# Reading a minibinder's interface with a GNAT family acetyltransferase

The binder covered a mixed surface on its target, a GNAT family acetyltransferase from Imperialibacter: strands with accessible backbone groups, hydrophobic patches and several basic side chains. The 78-residue minibinder laid its N-terminal loop along the strands and set its first helix against the basic residues.

Target sequence: MKIRKGTIEEVAEASLHIPELHDPYKTAVYHQRLGNTPHLILVAEADGKVAGFKVGYDRYKDGSFYSWMGGLLPAYRSQGIYQELTATMEQWASENGYTHMLLKTRNKLKPMIRFCLSQGYYVSGFSEHPDPMESRIYFRKELQVKSQNANAK

Starting binder: SEFSSEYYGNNQGDPEEAMDIVGDLMGEVLSESQMEKLKYYAVYSKKKFKALVKKYVDKYEKELGPKAELLRAVFDLN

The two are predicted to dock like this:
């Protein structure tokens, strides 16, 4: 298993194979959100194919890096792959001068909520929806400034 | 550990991101009142939101120019 930068096309194709994404975004949405903003597209490659992905971008221009989309194909779950995608994005964000990670998830996605808590994220907000299961829970995690960045002059 | 490793997607149909897209592509064309109506439906009715976006794209097609086609693709308005 290898983590590398990926493409919008790879992410859109992988999304078609994730059953929980009932109405996956088409490439036009990805191009619109990412094309003019600092961003990162990560894919996890296993057995010569994309096993999962994580996409983030500089949504708020406030020192945060926003983890926007992510997922794993069912066959590649429970192997630590999303933890590796997450750690890779956090390291990249820290190296690129971001001070914290932001993300949000739907209230009904208990595995994602458990995952965020296990990775040191804390609840930073809540966005109410008429269906409580569709309410969004906001998560935040502080990033450490790398010591070599502090010593680079 | 199996406690933390499973994940399978999030953030489909997010009202805030839908409104970011509308703002970027239609914000110079729509009134504040029209934007507030879209913001309301982005939260309260995805069906009415999509119908209203289509209505505004059709109404302002000349002003939107190439953005009209992009809006139709992004929101699947066909």
């Amino acid at each position: 298993m290898k983590i590398r930068k990926g493409t919008i096309e790879e992410v859109a194709e992988a999304s078609l194979h994730i059953p929980e994404l009932h109405d996956p975004y088409k490439t036009a949405v990805y191009h619109q959100r990412l094309g003019n903003t600092p961003h990162l597209i990560l894919v996890a490659e296993a057995d010569g194919k994309v096993a999962g992905f994580k996409v983030g971008y500089d949504r708020y221009k406030d020192g945060s890096f926003y983890s926007w989309m992510g997922g794993l194909l069912p066959a590649y779950r429970s192997q630590g792959i999303y933890q590796e995608l997450t750690a890779t994005m956090e390291q990249w964000a820290s190296e690129n001068g971001y001070t914290h990670m932001l993300l949000k998830t739907r209230n009904k996605l208990k595995p994602m909520i458990r995952f965020c808590l296990s990775q040191g994220y804390y609840v930073s907000g809540f966005s109410e929806h008429p269906d409580p299961m569709e309410s969004r829970i906001y998560f935040r995690k502080e990033l450490q400034v790398k010591s070599q960045n502090a010593n680079a002059k | 550990s199996e406690f933390s490793s499973e994940y399978y997607g999030n953030n489909q149909g997010d009202p805030e991101e839908a409104m970011d897209i509308v703002g970027d592509l239609m914000g110079e064309v729509l009134s504040e009142s029209q934007m507030e109506k879209l913001k309301y439906y982005a939260v309260y009715s995805k069906k009415k939101f999509k119908a209203l976006v289509k209505k505004y794209v059709d109404k302002y097609e000349k002003e939107l120019g190439p953005k009209a086609e992009l809006l139709r693709a992004v929101f699947d308005l066909n």

However plausible they seem, all structures and binding effects here were computed, not measured. Each variant carried binder mutations made on the baseline, the best design up to that point, and was compared with it.

## 1. p.Tyr7Lys and p.Asp20Tyr

In the binder's loop, Tyr7 touched target Tyr82 and Met112 and paired backbones with target Leu72. Asp20, in helix 1, formed a salt bridge with target Arg59. The mutations were predicted to be harmful. No reliable pose emerged, so lost aromatic packing and lost charge pairing were only possible explanations.

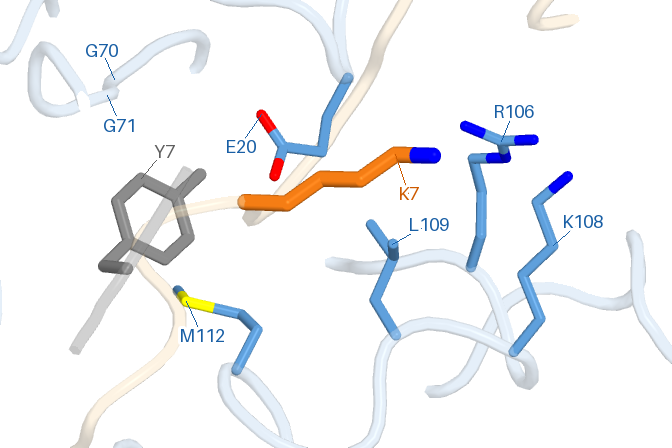
p.Tyr7Lys is overlaid on the earlier pose, with the old side chain gray, the new one orange, and target residues, including Glu20 and Met112, blue. The close-ups each come from a single predicted structure, whose polar contacts are dashed; some don't hold up in repeat predictions, and the text doesn't count them.

## 2. p.Ser5Phe and p.Tyr8Lys

Loop residue Ser5 rested against target Ser78, and Tyr8 against target Glu20 and Leu109. Predicted binding hardly changed. In a shifted pose, Phe5 met target Glu20 and Pro111, while Lys8 hydrogen-bonded to the backbone of target Trp68. Binder Tyr7 lost its contacts, perhaps cancelling those gains.

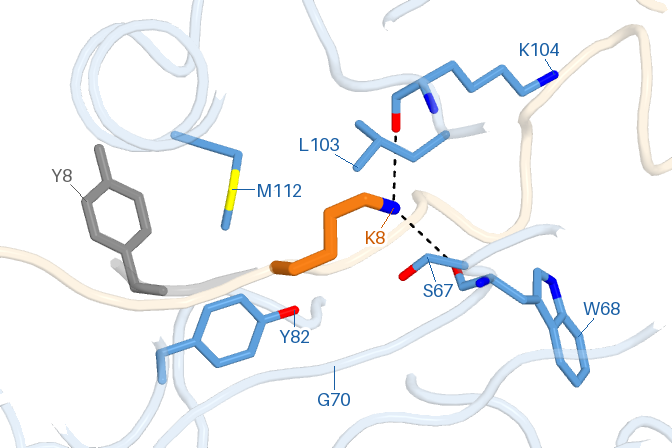
p.Tyr8Lys is shown near target Trp68 and Tyr82, with the old binder overlaid on the new pose.

## 3. p.Lys46Thr and p.Val74Phe

Lys46 in helix 3 had no lasting partner, whereas Val74 in helix 4 touched target Val29. These mutations were predicted to be harmless but were not kept. Phe74 additionally reached target Gln32 and Arg33, though hydrogen bonds lost from the binder's loop may have offset the extra packing.

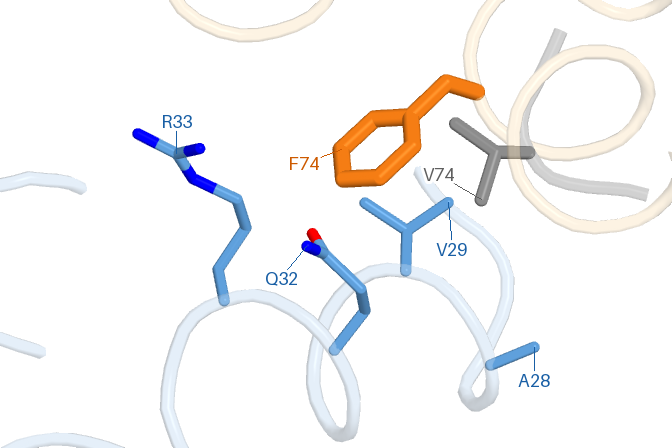
p.Val74Phe is shown with target Val29, Gln32 and Arg33.

## 4. p.Tyr8Phe and p.Gly9Asn

Loop residue Tyr8 lay against target Glu20 and Leu109, and Gly9 paired backbones with target Gly70. Together, the mutations were predicted to boost binding greatly, and this variant became the baseline.

Asn9 kept the backbone pairing, hydrogen-bonded to the backbone of target Ser67 and nestled against target Met69 and Met112. Phe8 made only glancing contacts. Asparagine probably filled space that glycine left empty, although neither mutation was tested alone.

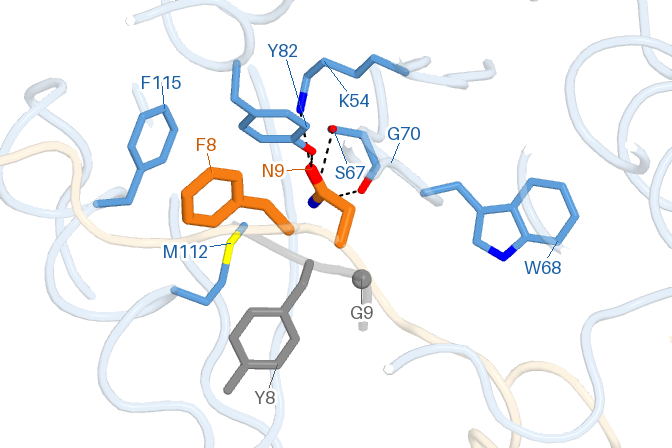
p.Tyr8Phe and p.Gly9Asn appear near target Ser67, Gly70 and Met112, with the old binder overlaid on the new pose.

## 5. p.Asn9Met and p.Gln12Met

In the loop, Asn9 bonded to target Ser67, and Gln12 to the backbone of target His22, Asp23 and Tyr25. By the model, the variant was less likely to bind. Both methionines packed against the target, but those hydrogen bonds disappeared, suggesting that hydrophobic contact could not replace them.

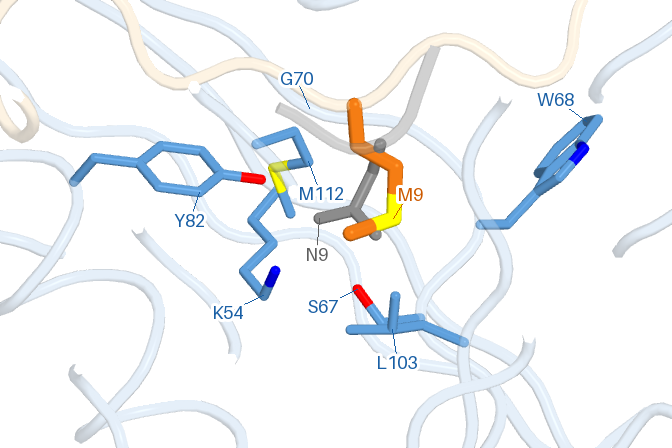
p.Asn9Met is shown among target Ser67, Trp68, Leu103 and Met112.

## 6. p.Glu16Ile and p.Ala73Gly

Glu16 in helix 1 formed salt bridges with target Arg59 and Lys104 and hydrogen bonds with target Tyr60 and Tyr138. Ala73 in helix 4 grazed target Ala28. The pair was predicted to be very harmful, and the binder could not be placed reliably. Isoleucine cannot reproduce a carboxylate's interactions, and glycine may also have loosened its helix.

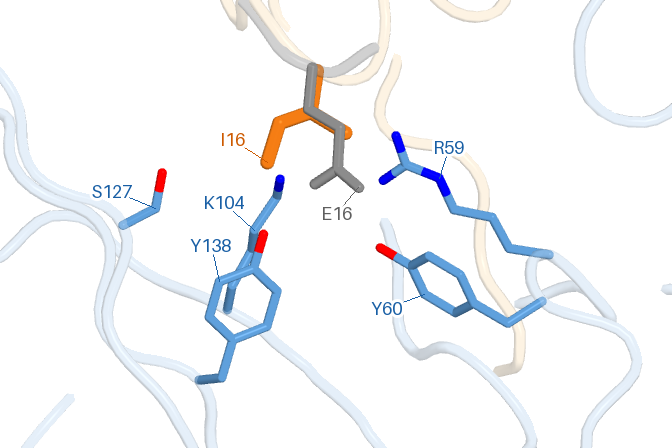
p.Glu16Ile is overlaid on the earlier pose beside target Arg59, Tyr60, Lys104 and Tyr138.

## 7. p.Asn10Ile

Loop residue Asn10 hydrogen-bonded to the backbone of target Glu20 and touched target Leu21. This single mutation was predicted to diminish binding. Ile10 merely brushed the surface, and binder Asn9 and Gln12 also lost hydrogen bonds. Asn10 may therefore have helped position its neighbours.

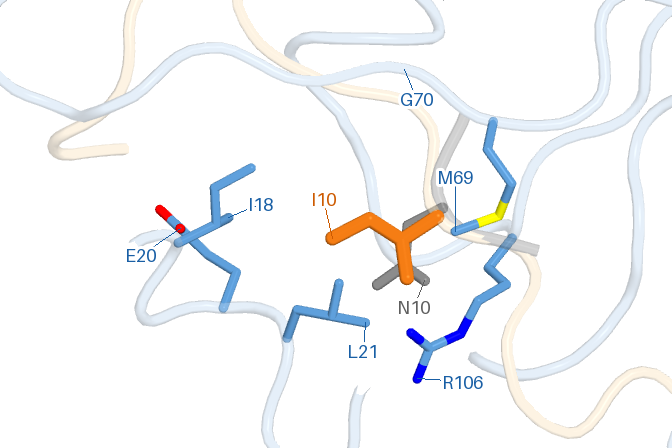
p.Asn10Ile is shown with target Glu20, Leu21 and Met69.

## 8. p.Asp24Ile

From helix 1, Asp24 made a hydrogen bond to target Gln32 and a salt bridge with target Arg33. The mutant was much less likely to bind, by the model. Ile24 only skimmed target Gln32, and some loop hydrogen bonds vanished. The aspartate probably anchored this part of the helix to a polar patch unsuited to isoleucine.

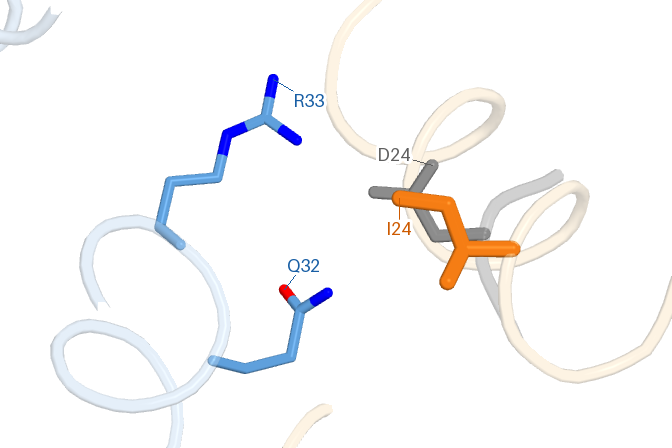
p.Asp24Ile appears beside target Gln32 and Arg33.

## 9. p.Asn9His and p.Leu70Ile

Loop residue Asn9 engaged target Ser67, Met69 and Met112, while Leu70 in helix 4 scarcely reached target Gln32. The combination was predicted to be harmful. Ile70 remained peripheral. His9 kept the backbone pairing with target Gly70 but lacked the bond to target Ser67, perhaps because its ring presented polar atoms at an unsuitable angle.

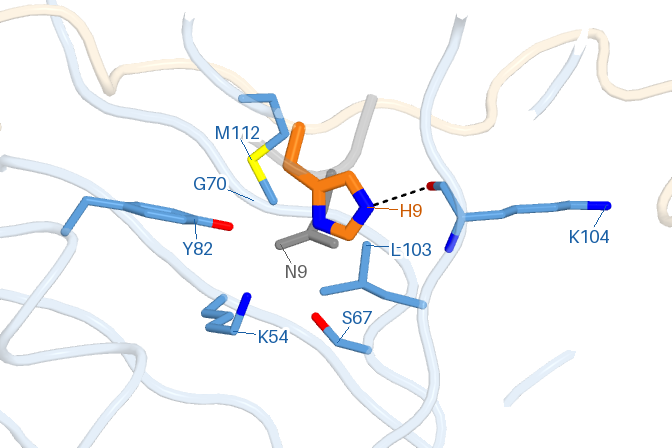
p.Asn9His is shown among target Ser67, Gly70, Leu103 and Met112.

## 10. p.Phe8Ile and p.Asn10His

In the loop, Phe8 grazed target Gly70, Gly71, Tyr82 and Met112, and Asn10 bonded to target Glu20. Replacing both was predicted to diminish binding. Ile8 settled against target Glu20 and Leu21, and His10 hydrogen-bonded to target Arg106. Binder Asn9 and Asn11 lost bonds to the target backbone, suggesting a disturbed loop.

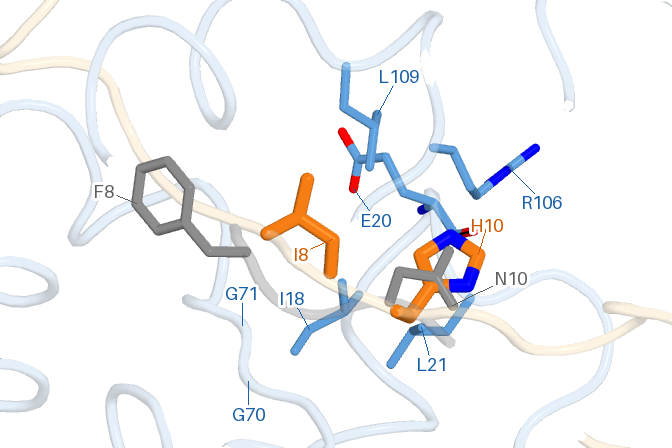
p.Phe8Ile and p.Asn10His appear with target Glu20, Leu21 and Arg106.

## 11. p.Phe8Ile

Here the loosely seated Phe8 was replaced alone. The mutation was predicted to be helpful and entered the baseline. Ile8 again lay against target Glu20 and Leu21, where its compact, branched shape apparently fitted better than the ring. The comparison implicated His10 in the previous variant's decline.

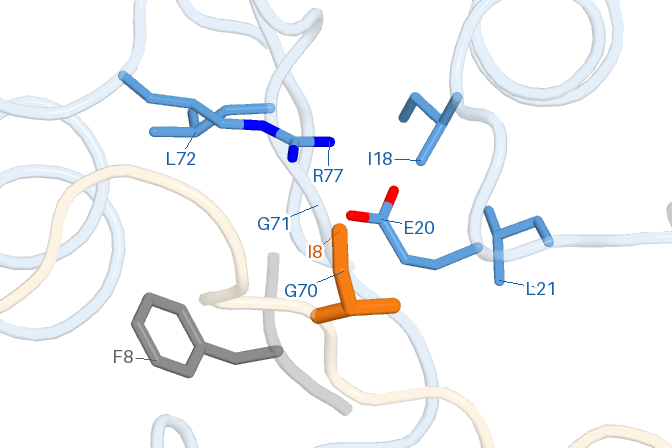
p.Phe8Ile is shown with target Ile18, Glu20 and Leu21.

## 12. p.Phe3Trp and p.Asp24Phe

Near the N-terminus, Phe3 touched target Arg114, while Asp24 in helix 1 held target Gln32 and Arg33. The mutations were predicted to diminish binding sharply. Trp3 met target Ser118, and Phe24 made only faint contact with target Gln32. As with p.Asp24Ile, losing the carboxylate was a likely cause, though Trp3 may have contributed.

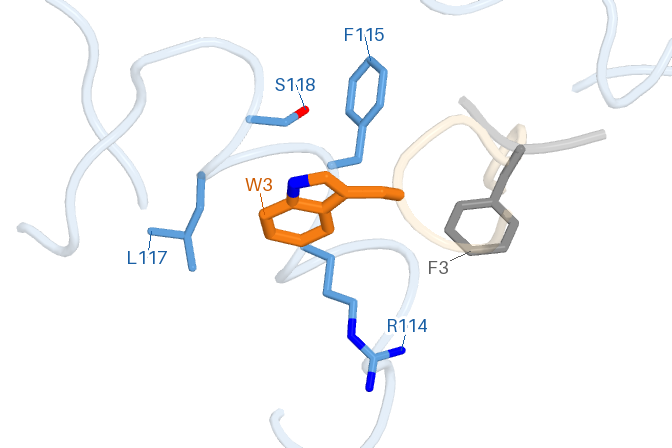
p.Phe3Trp appears near target Arg114 and Ser118, with the old binder overlaid on the new pose.

## 13. p.Asn11Phe and p.Gln12Phe

Both loop amides hydrogen-bonded to the target backbone, Asn11 at Trp68 and Lys104, and Gln12 at His22, Asp23 and Tyr25. By the model, binding became far less likely. The pose moved, leaving Phe11 against target Tyr25 and Phe12 without a stable partner. Binder Asn9 also lost its pairing with target Gly70. The bulky, nonpolar rings probably unseated the loop.

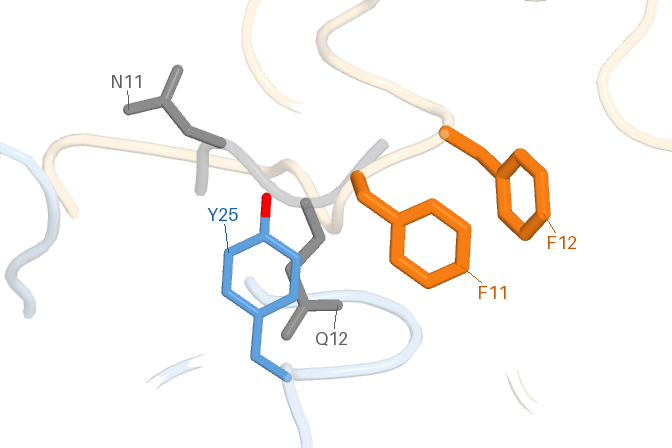
p.Asn11Phe and p.Gln12Phe appear with target Tyr25, with the old binder overlaid on the new pose.

## 14. p.Glu2Arg and p.Ile21Thr

Glu2, at the loop's start, brushed target Phe115 and Ser118, and Ile21 in helix 1 leaned on target Gln32 and Arg33. The pair was predicted to be harmless, leaving the baseline unchanged. Arg2 found no steady partner. Thr21 hydrogen-bonded to both of isoleucine's partners, apparently an even trade of packing for polar contact.

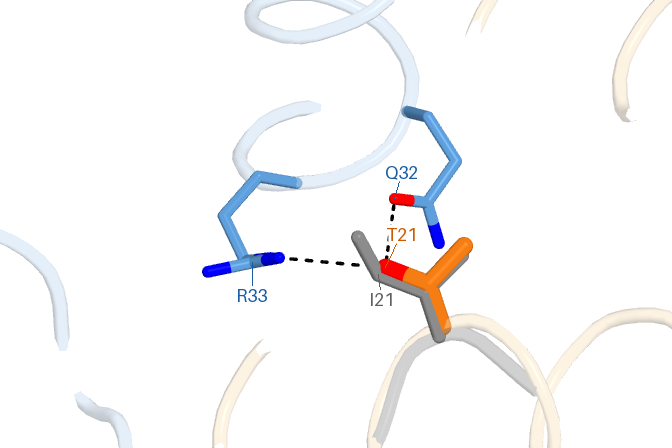
p.Ile21Thr is shown beside target Gln32 and Arg33.

## 15. p.Asn11Met and p.Glu16Gln

Loop residue Asn11 bonded to the backbone of target Trp68 and Lys104, while Glu16 in helix 1 paired with target Arg59 and Lys104. These mutations were predicted to be strongly harmful. Met11 offered only packing, and Gln16 only a hydrogen bond to target Lys104. Alongside variant 6, this suggested that position 16 needed its charge, although neither variant isolated it.

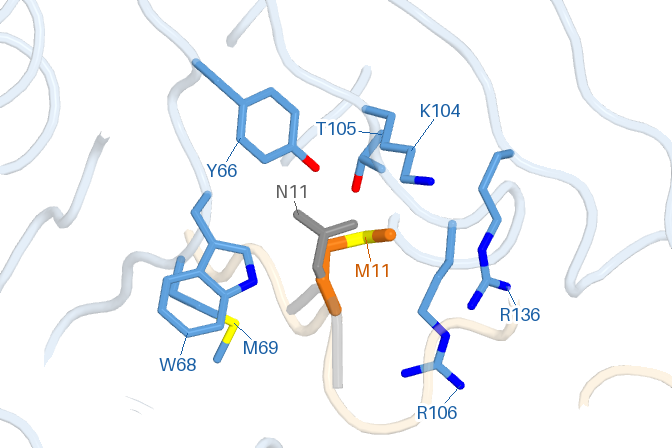
p.Asn11Met is shown among target Trp68, Lys104, Thr105 and Arg136.

## 16. p.Phe3Ile and p.Leu70Glu

Loop residue Phe3 rested on target Arg114, and Leu70 in helix 4 grazed target Gln32. The pair was predicted to boost binding and was carried forward. Ile3 had no persistent contact and Glu70 stayed marginal, so their own contacts did not explain the gain. Better loop seating may have helped, as binder Tyr7 reached target Met112 and binder Ile8 reached target Ile18.

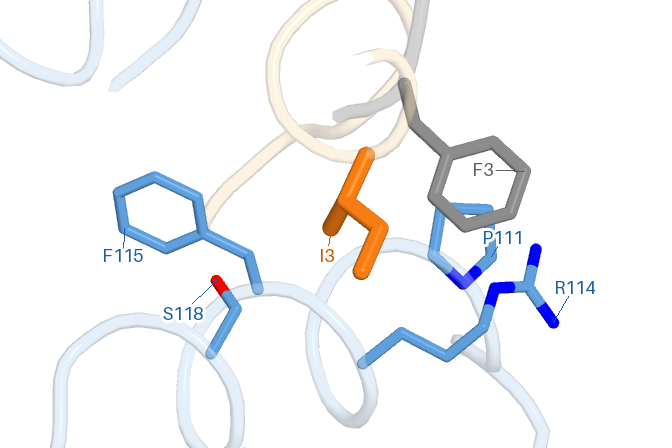
p.Phe3Ile is shown with target Pro111, Arg114 and Phe115.

## 17. p.Ser4Ala and p.Asn9Glu

In the loop, Ser4 lightly touched target Gly80 and Gln83, and Asn9 bonded to target Ser67 and Gly70. The variant was about as likely to bind, by the model, and was not kept. Ala4 brushed target Arg77. Glu9 preserved asparagine's bonds, adding a salt bridge with target Lys54 and a hydrogen bond to target Tyr82. The cost of burying a charge may have balanced these additions.

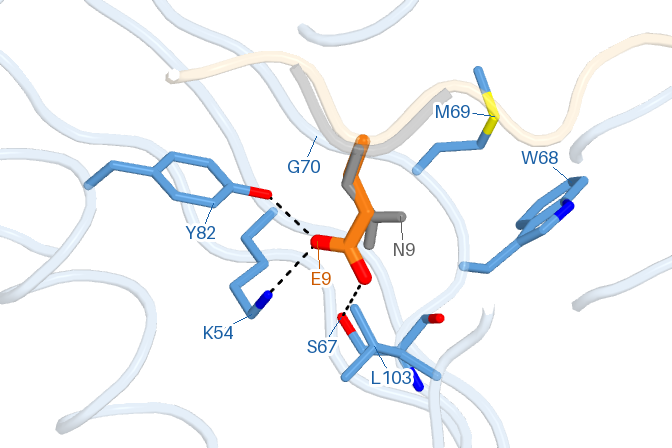
p.Asn9Glu is shown among target Lys54, Ser67, Gly70 and Tyr82.

## What the predictions favored

Variant 16 was the best overall and was predicted to bind far better than the start, from which it differed by p.Phe3Ile, p.Tyr8Ile, p.Gly9Asn and p.Leu70Glu.

Final binder: SEISSEYINNNQGDPEEAMDIVGDLMGEVLSESQMEKLKYYAVYSKKKFKALVKKYVDKYEKELGPKAEELRAVFDLN

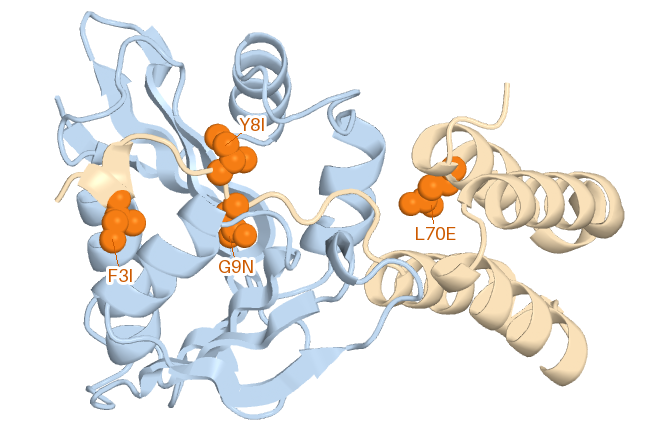
The final complex shows the target in pale blue, the binder in pale orange and the side chains that differ from the start as orange spheres.

In the binder's loop, the predictions favored hydrophobic packing from Tyr7 and Ile8, followed by amides at positions 9 to 12, largely bonding to the target backbone. Position 9 suited a polar side chain able to hydrogen-bond with target Ser67, either asparagine or glutamate. In helix 1, they favored acidic Glu16, Asp20 and Asp24 facing the target's Arg33, Arg59 and Lys104. Binder positions 21 and 74 tolerated the alternatives tried.

The changes to avoid, by the model, were those that removed these acids or replaced the loop amides with hydrophobic or ring-bearing side chains, even when the replacements made new contacts.